# Shaping a minibinder's interface with BCTnown

The target was the bacterial protein BCTnown: MKYLSDFTQEKQTALFKETGAFFAFSQQQFEESKVEGVDYVSLVAGLVVPKENAKRLIEELEKINIEGVNNDLDEHGKKAIIRRELFNHECFYTGDISDCVDKLASYKITEEEIQAHYEYILKTEDVD

The starting minibinder was: MPRRFVPWRALREILEELQRELASAAGFTDYEELLSPSVRRVMFDLAYDIYAEMLRRRRRRRR

This is the structural model for those sequences.
Amino acid sequence: MKYLSDFTQEKQTALFKETGAFFAFSQQQFEESKVEGVDYVSLVAGLVVPKENAKRLIEELEKINIEGVNNDLDEHGKKAIIRRELFNHECFYTGDISDCVDKLASYKITEEEIQAHYEYILKTEDVD
Amino acid sequence: MPRRFVPWRALREILEELQRELASAAGFTDYEELLSPSVRRVMFDLAYDIYAEMLRRRRRRRR
């Protein structure tokens, strides 16, 4: 079973290299990794990028994601993807599907569809 | 990539706090208006994969 990253990883890696984007999880990591004389902007989750490339990075990431979602749906179908993400976000452990709802919004899979499949798996599988 | 090593919700909270710290410390310009919800989620997912791999490597070295 593939994950969304399996459809997107190569293109994302190339884009980061091309734009100079990288992740920093501390100020020290940022200072060690930055190129002197380059102005950076901070986006989210520790992602930093040279200011001149920020718009291109954002636009191309969206494009790569849309393509990856379509490929994921073509290969796996909605039900397999819902099941994959329910387990990946530990929804059966917490009893809370909200992280899965967030993840699958770009797939145009509704909360109602996710909830229905969540309940089906609870009734028909051992979810330990 | 399976996310069983780090609970997704806990990591999301850590990464949100980190974002605020980096913006404060480095004097960055926030491009928030350009970020769709889906692109924002992509950035968190990428961060998760990198951070989770860091933790896996630390666990292997301790063994």
């Amino acid at each position: 079973m593939k994950y969304l990253s399996d459809f997107t990883q190569e293109k994302q890696t190339a884009l980061f290299k091309e734009t100079g984007a990288f992740f920093a999880f501390s100020q020290q990591q940022f200072e060690e990794s930055k190129v002197e004389g380059v102005d950076y902007v901070s986006l989210v989750a520790g992602l930093v990028v040279p200011k001149e490339n920020a718009k291109r990075l954002i636009e191309e990431l969206e494009k790569i994601n849309i393509e990856g979602v379509n490929n994921d749906l073509d290969e796996h179908g909605k039900k397999a993807i819902i099941r994959r993400e329910l387990f990946n976000h530990e929804c059966f452990y917490t009893g809370d599907i909200s992280d899965c709802v967030d993840k699958l919004a770009s797939y145009k899979i509704t909360e109602e569809e996710i909830q229905a499949h969540y309940e089906y798996i609870l009734k028909t599988e051992d979810v330990d | 990539m399976p996310r069983r090593f780090v609970p997704w919700r806990a990591l999301r909270e850590i990464l949100e706090e980190l974002q605020r710290e980096l913006a404060s410390a480095a004097g960055f310009t926030d491009y928030e208006e350009l970020l769709s919800p889906s692109v924002r989620r992509v950035m968190f997912d990428l961060a998760y994969d990198i951070y989770a791999e860091m933790l896996r490597r630390r666990r292997r070295r301790r063994r």

All structures and binding effects here are computed estimates that only experiments could confirm.

## The connecting loop and its flanking helices

The first mutant paired R4->V with Y31->H. Binder R4, near the N-terminus, grazed target F87 and E90, while Y31, in the loop between the helices, lay against target V41, L43 and A54. The pair left a weaker predicted binder, so the starting design remained the incumbent. V4 formed a backbone hydrogen bond to target N88, but H31 kept only V41. Lost nonpolar contact may have contributed, though neither mutation was tested alone.

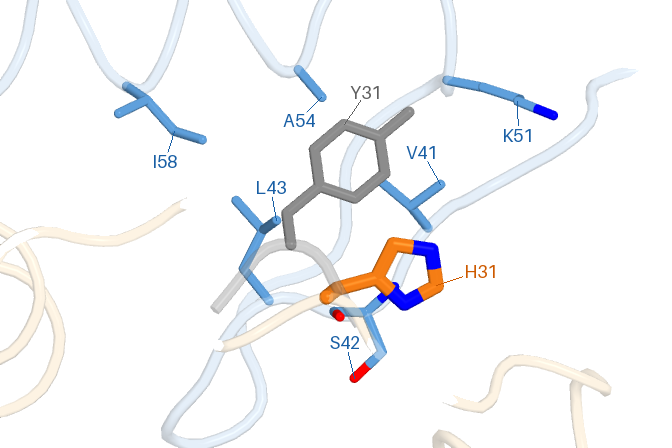
Y31->H near target V41, L43 and A54, with the old side chain gray, the new one orange and target residues blue. Only one of the repeated predictions is pictured each time, with dashes for its possible hydrogen bonds; a bond that most other predictions lack is treated as absent in the text.

M43->I and M54->Q both altered helix 2, where M43 met target L43, V44, L47 and L61, and M54 met target F25. The predicted binding outlook was positive, and this mutant became the incumbent. I43 kept those neighbors and added target F23, while Q54 retained F25 and hydrogen-bonded to target Q29. Either a snugger fit from branched isoleucine or the new polar bond could explain the gain.

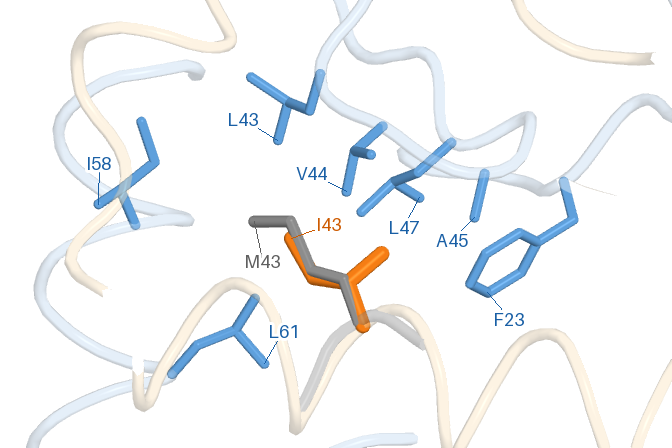
M43->I among target F23, L43, V44, L47 and L61.

A23->N changed a helix 1 residue with no lasting target contact. Relative to the incumbent, it strengthened the modelled interaction and was kept. N23 hydrogen-bonded to target S42, suggesting that its amide reached a polar partner that alanine's methyl group could not use.

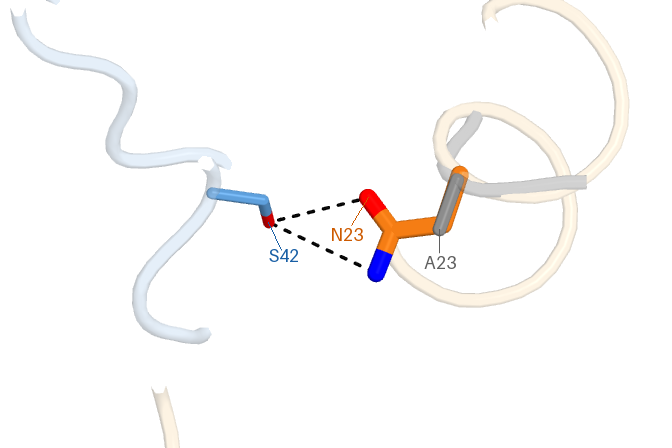
A23->N beside target S42.

## Around the target strand at V41 to V44

D30->N came with R40->Q. Binder loop residue D30 only brushed target S42 and L43, and R40 in helix 2 rested on target V44. The pair left a predicted binder about as good as the incumbent, and was not adopted. N30 hydrogen-bonded to the backbone of S42 and L43 and to the S42 side chain, while Q40 largely withdrew from V44. A gain and a loss may have cancelled.

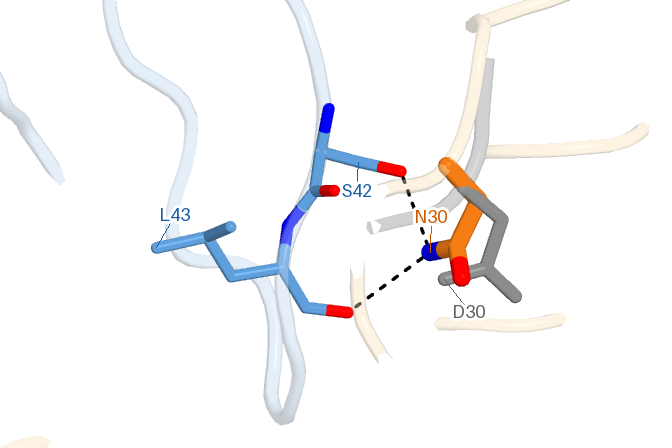
D30->N beside target S42 and L43.

The next mutant combined E13->R with Y31->L. E13 in helix 1 had no stable target partner; Y31 now touched target V41, K51 and A54. The computed outlook was negative, and both mutations were dropped. L31 kept V41 and a backbone hydrogen bond with target S42 but lost K51 and A54. R13 found no partner, although its charge reversal could have acted indirectly, and binder R41 lost hydrogen bonds to target H89 and D99.

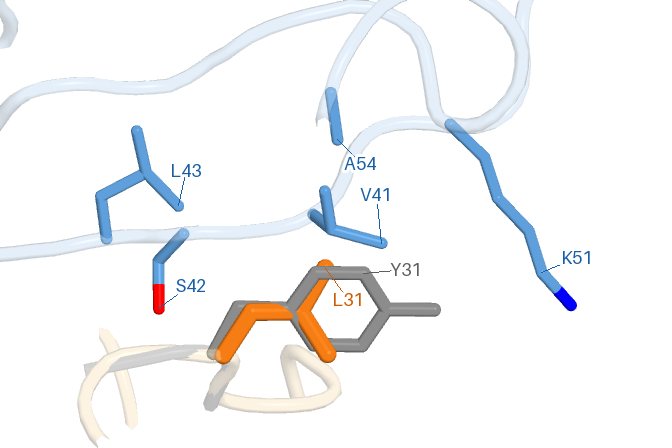
Y31->L near target V41, S42, K51 and A54.

L22->F and L35->M replaced a helix 1 leucine touching target A24 and Q27 and a loop leucine touching target L43, V44 and I58. Together they weakened the predicted interaction, and the incumbent stayed. F22 left A24 to lie against target S26, Q27, F30 and V48, while M35 kept the same partners. The ring may have been too bulky, or methionine too flexible; a wider reach did not ensure a better fit.

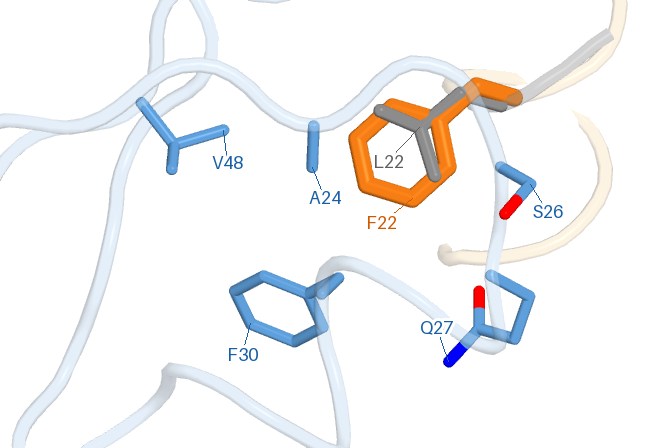
L22->F near target A24, S26, Q27, F30 and V48.

D30->N returned, this time with L18->I. D30 still skimmed target S42 and L43, and L18 in helix 1 scarcely reached target F25. These mutations left a stronger predicted binder, the new incumbent. I18 settled against the F25 ring, and N30 again hydrogen-bonded to S42 and L43. An amide can donate hydrogen bonds to backbone carbonyls, which a charged aspartate cannot, so N30 plausibly helped, but its share could not be separated from that of I18.

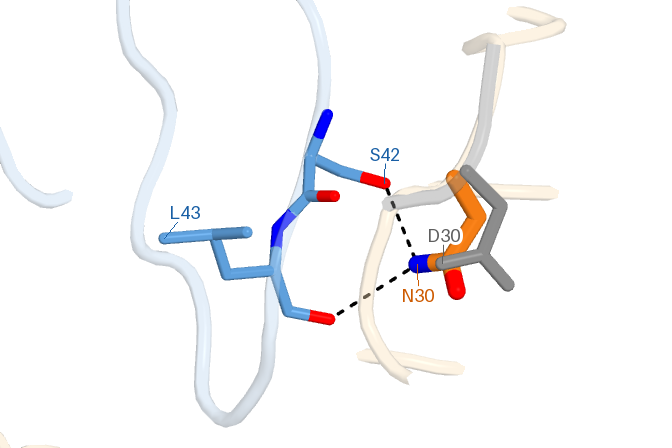
D30->N next to target S42 and L43.

F28->L was paired with S38->T. Binder loop residue F28 spread across target F30, Y40, V41, S42 and V48, and S38 in helix 2 hydrogen-bonded to target E62. The modelled outlook was neutral, so the incumbent was retained. L28 lost V41 and V48, and T38 traded E62 for target S106. New contacts from binder L22 and A26 to target F30 may have compensated.

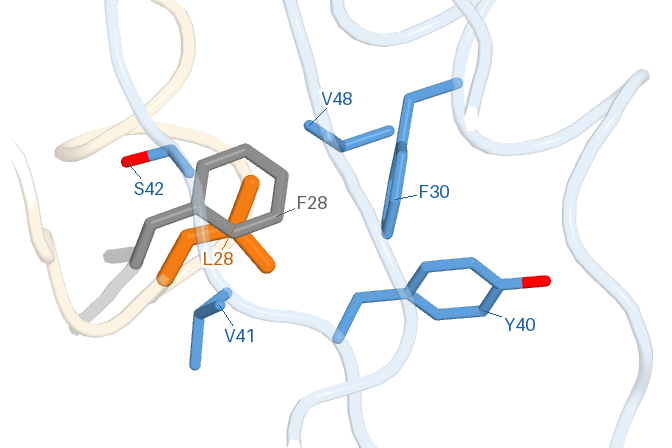
F28->L among target F30, Y40, V41, S42 and V48.

## Nonpolar contacts of the helices and loop

I18->L and I43->L swapped two isoleucines for their isomer. I18 touched target F25, and I43 sat among target F23, L43, V44, L47 and L61. Against the incumbent, the predicted interaction was weaker, and the isoleucines stayed. L18 nearly lost F25, and the binder's new L43 lost target F23 and L43. With size unchanged, the position of the branch probably mattered at one or both sites.

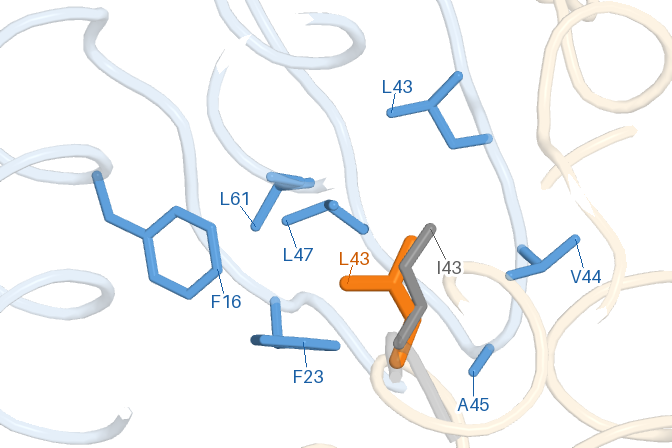
I43->L among target F23, L43, V44, L47 and L61.

Y31->L was then tried alone, removing the ring that touched target V41, K51 and A54. It left an about equally good predicted binder and was not carried forward. L31 again held only V41 and the backbone bond to target S42. The ring's extra reach therefore seemed dispensable, which cast suspicion on E13->R in the earlier pairing, although the incumbent had changed since.

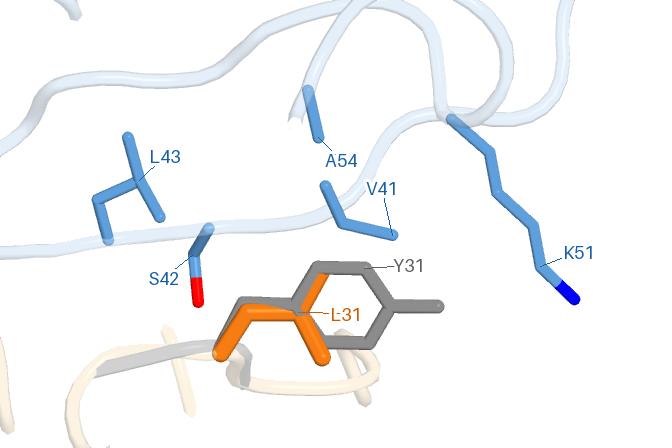
Y31->L beside target V41, S42, K51 and A54.

E32->Y and L35->F put aromatic rings into the loop, where E32 touched target V44 and L35 touched target L43, V44 and I58. The predicted outlook was strongly negative, and the mutant was discarded. Y32 made no lasting contact, while F35 kept leucine's partners. Farther away, binder W8 lost target H89 and binder R12 lost its salt bridge to target D99, hinting that the added bulk shifted the binder.

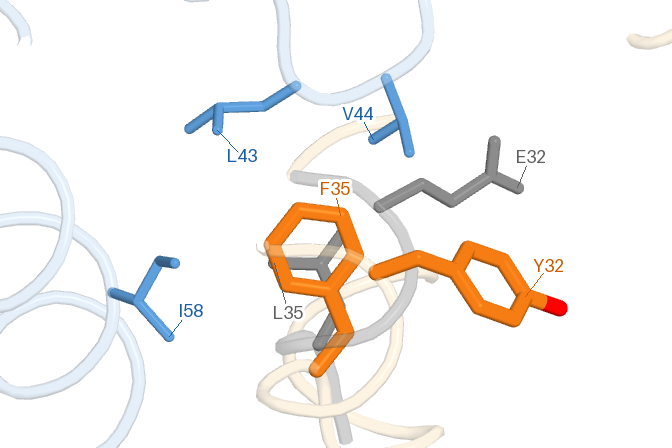
L35->F and E32->Y near target L43, V44 and I58.

R4->P came with V39->F. Binder R4 now hydrogen-bonded to the backbone of target N88, and V39 in helix 2 lay against target L61 and E62. The computed interaction was far weaker than the incumbent's, so neither was kept. P4, which cannot donate a hydrogen bond, only grazed N88. F39 gained no partners, and binder L35 and R40 lost contact with target L43 and V44, respectively. Crowding by the ring was one possible cause, proline's rigidity another.

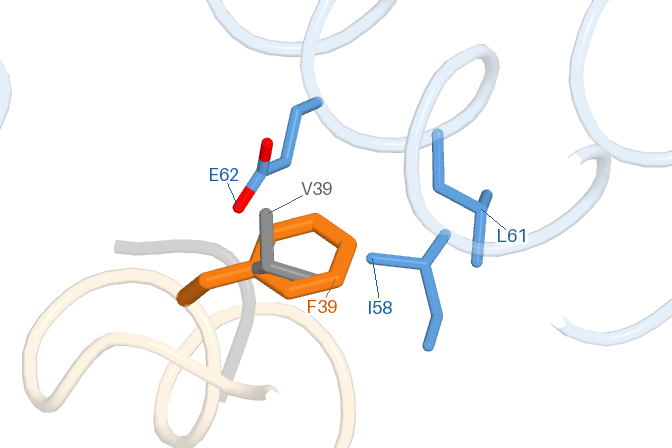
V39->F near target I58, L61 and E62.

## The surface around target F23, F25 and A45

In the mutant carrying Q19->N and Q54->E, both original residues had polar roles. Q19 in helix 1 touched target V44 and hydrogen-bonded to the backbone of target A45 and G46; Q54 touched target F25 and bonded to target Q29. The pair left the predicted binder about as good as before, and was not adopted. The shorter N19 preserved those backbone bonds, while E54 only brushed Q29, suggesting that the bond from Q54 was not essential.

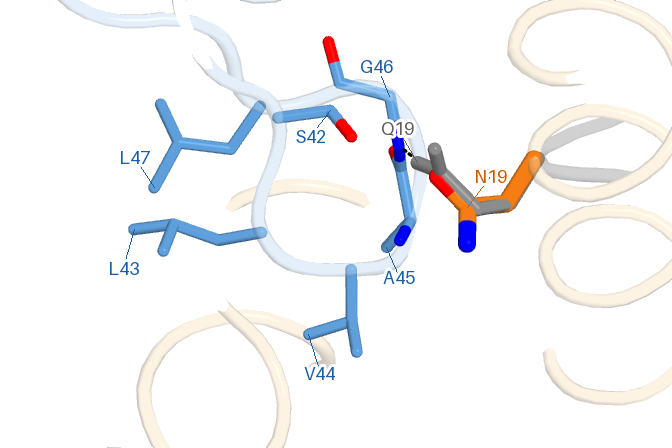
Q19->N near target V44, A45 and G46.

I43->R and Q54->K introduced positive charges into helix 2, at the isoleucine enclosed by target F23, L43, V44, L47 and L61 and the glutamine meeting target F25 and Q29. The modelled outlook was strongly negative, and the incumbent stood. R43 touched only target F16 and F23, and K54 had no stable partner. A charged group is costly to bury among nonpolar side chains, making R43 the likelier cause, though it was not isolated.

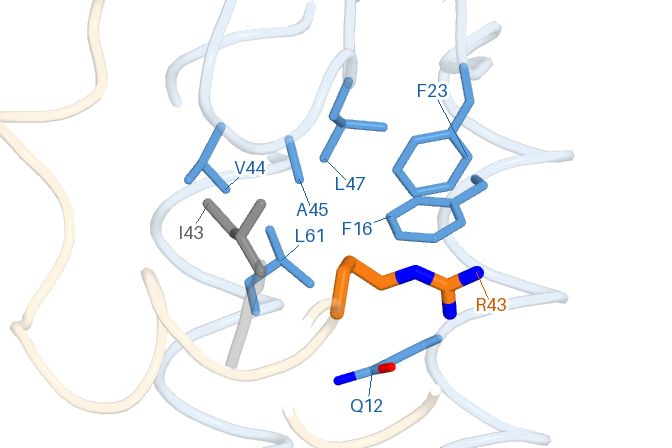
I43->R near target F16, F23, V44, L47 and L61.

Y51->L replaced a helix 2 ring that rested on target F25. Relative to the incumbent, it weakened the predicted interaction and was set aside. L51 still touched F25, so the contacts alone did not explain the loss; a broad aromatic face may suit that phenylalanine better.

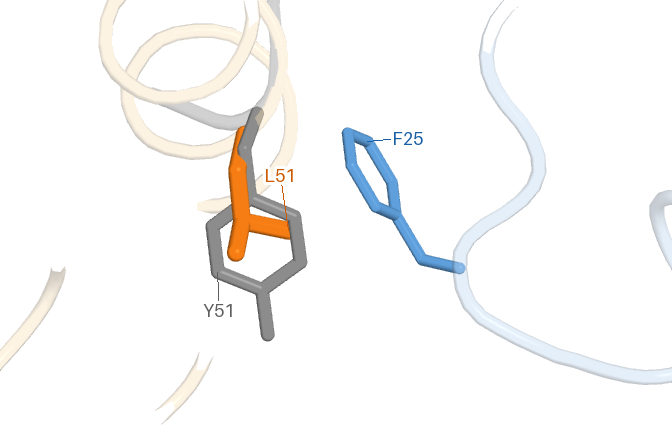
Y51->L beside target F25.

L22->Y and L46->K changed a helix 1 leucine touching target A24 and a helix 2 leucine touching target Q12, F16 and F23. They left a weaker predicted binder and were not kept. Y22 added target S26 and F30, while K46 lost Q12 and placed a charged side chain beside the phenylalanines. That mismatch could explain the result, as could bulk at position 22, which had also accompanied a predicted loss with L22->F.

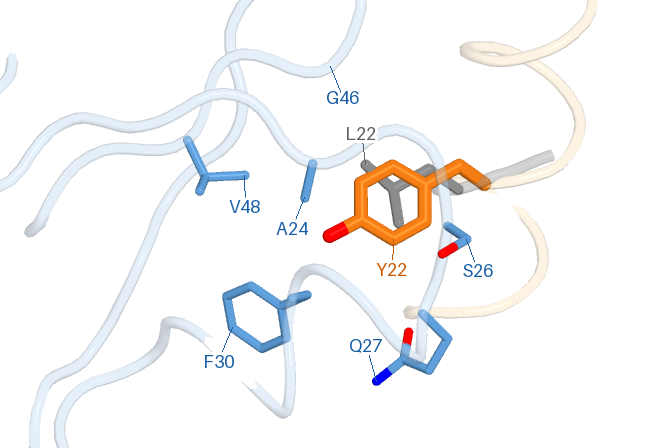
L22->Y near target A24, S26 and F30.

## What BCTnown wants from a binder

The best design carried L18->I, A23->N, D30->N, M43->I and M54->Q, and was predicted to bind far better than the start, with a confidently modelled interface.

Its sequence was: MPRRFVPWRALREILEEIQRELNSAAGFTNYEELLSPSVRRVIFDLAYDIYAEQLRRRRRRRR

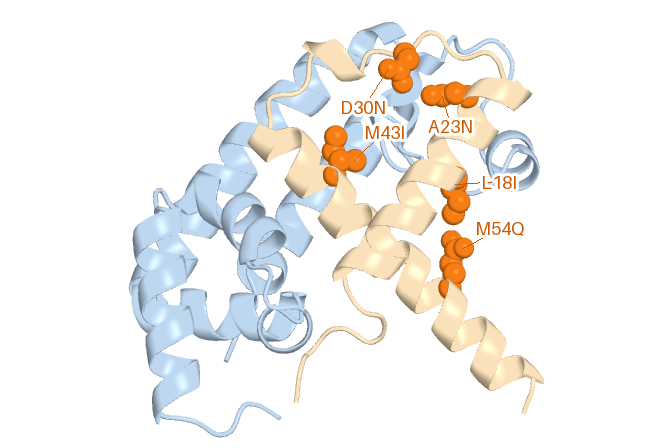
The whole final complex, with the target pale blue, the binder pale orange and side chains that differ from the start as orange spheres.

The predictions favored close nonpolar packing: isoleucine at binder position 43 within the target F23, L43, V44, L47 and L61 cluster, isoleucine at 18 and tyrosine at 51 against target F25, and moderate aliphatic residues at 22, 35, 39 and 46. They also favored amides that hydrogen-bond to the target, with asparagine at 23 and 30 near S42, and glutamine or asparagine at 19 near A45 and G46. Binder R9, R12, R41 and D45 supplied salt bridges to target D96, D99, D102 and K103, but were never varied.

Leucine appeared tolerated at binder positions 28 and 31, as did glutamate at 54. The predictions argued against aromatic bulk at 22, 32, 35 and 39, positive charge at 43 and 46, and proline at 4, though each of these warnings came from paired mutations. The clearest single-mutation evidence favored asparagine over alanine at 23 and tyrosine over leucine at 51.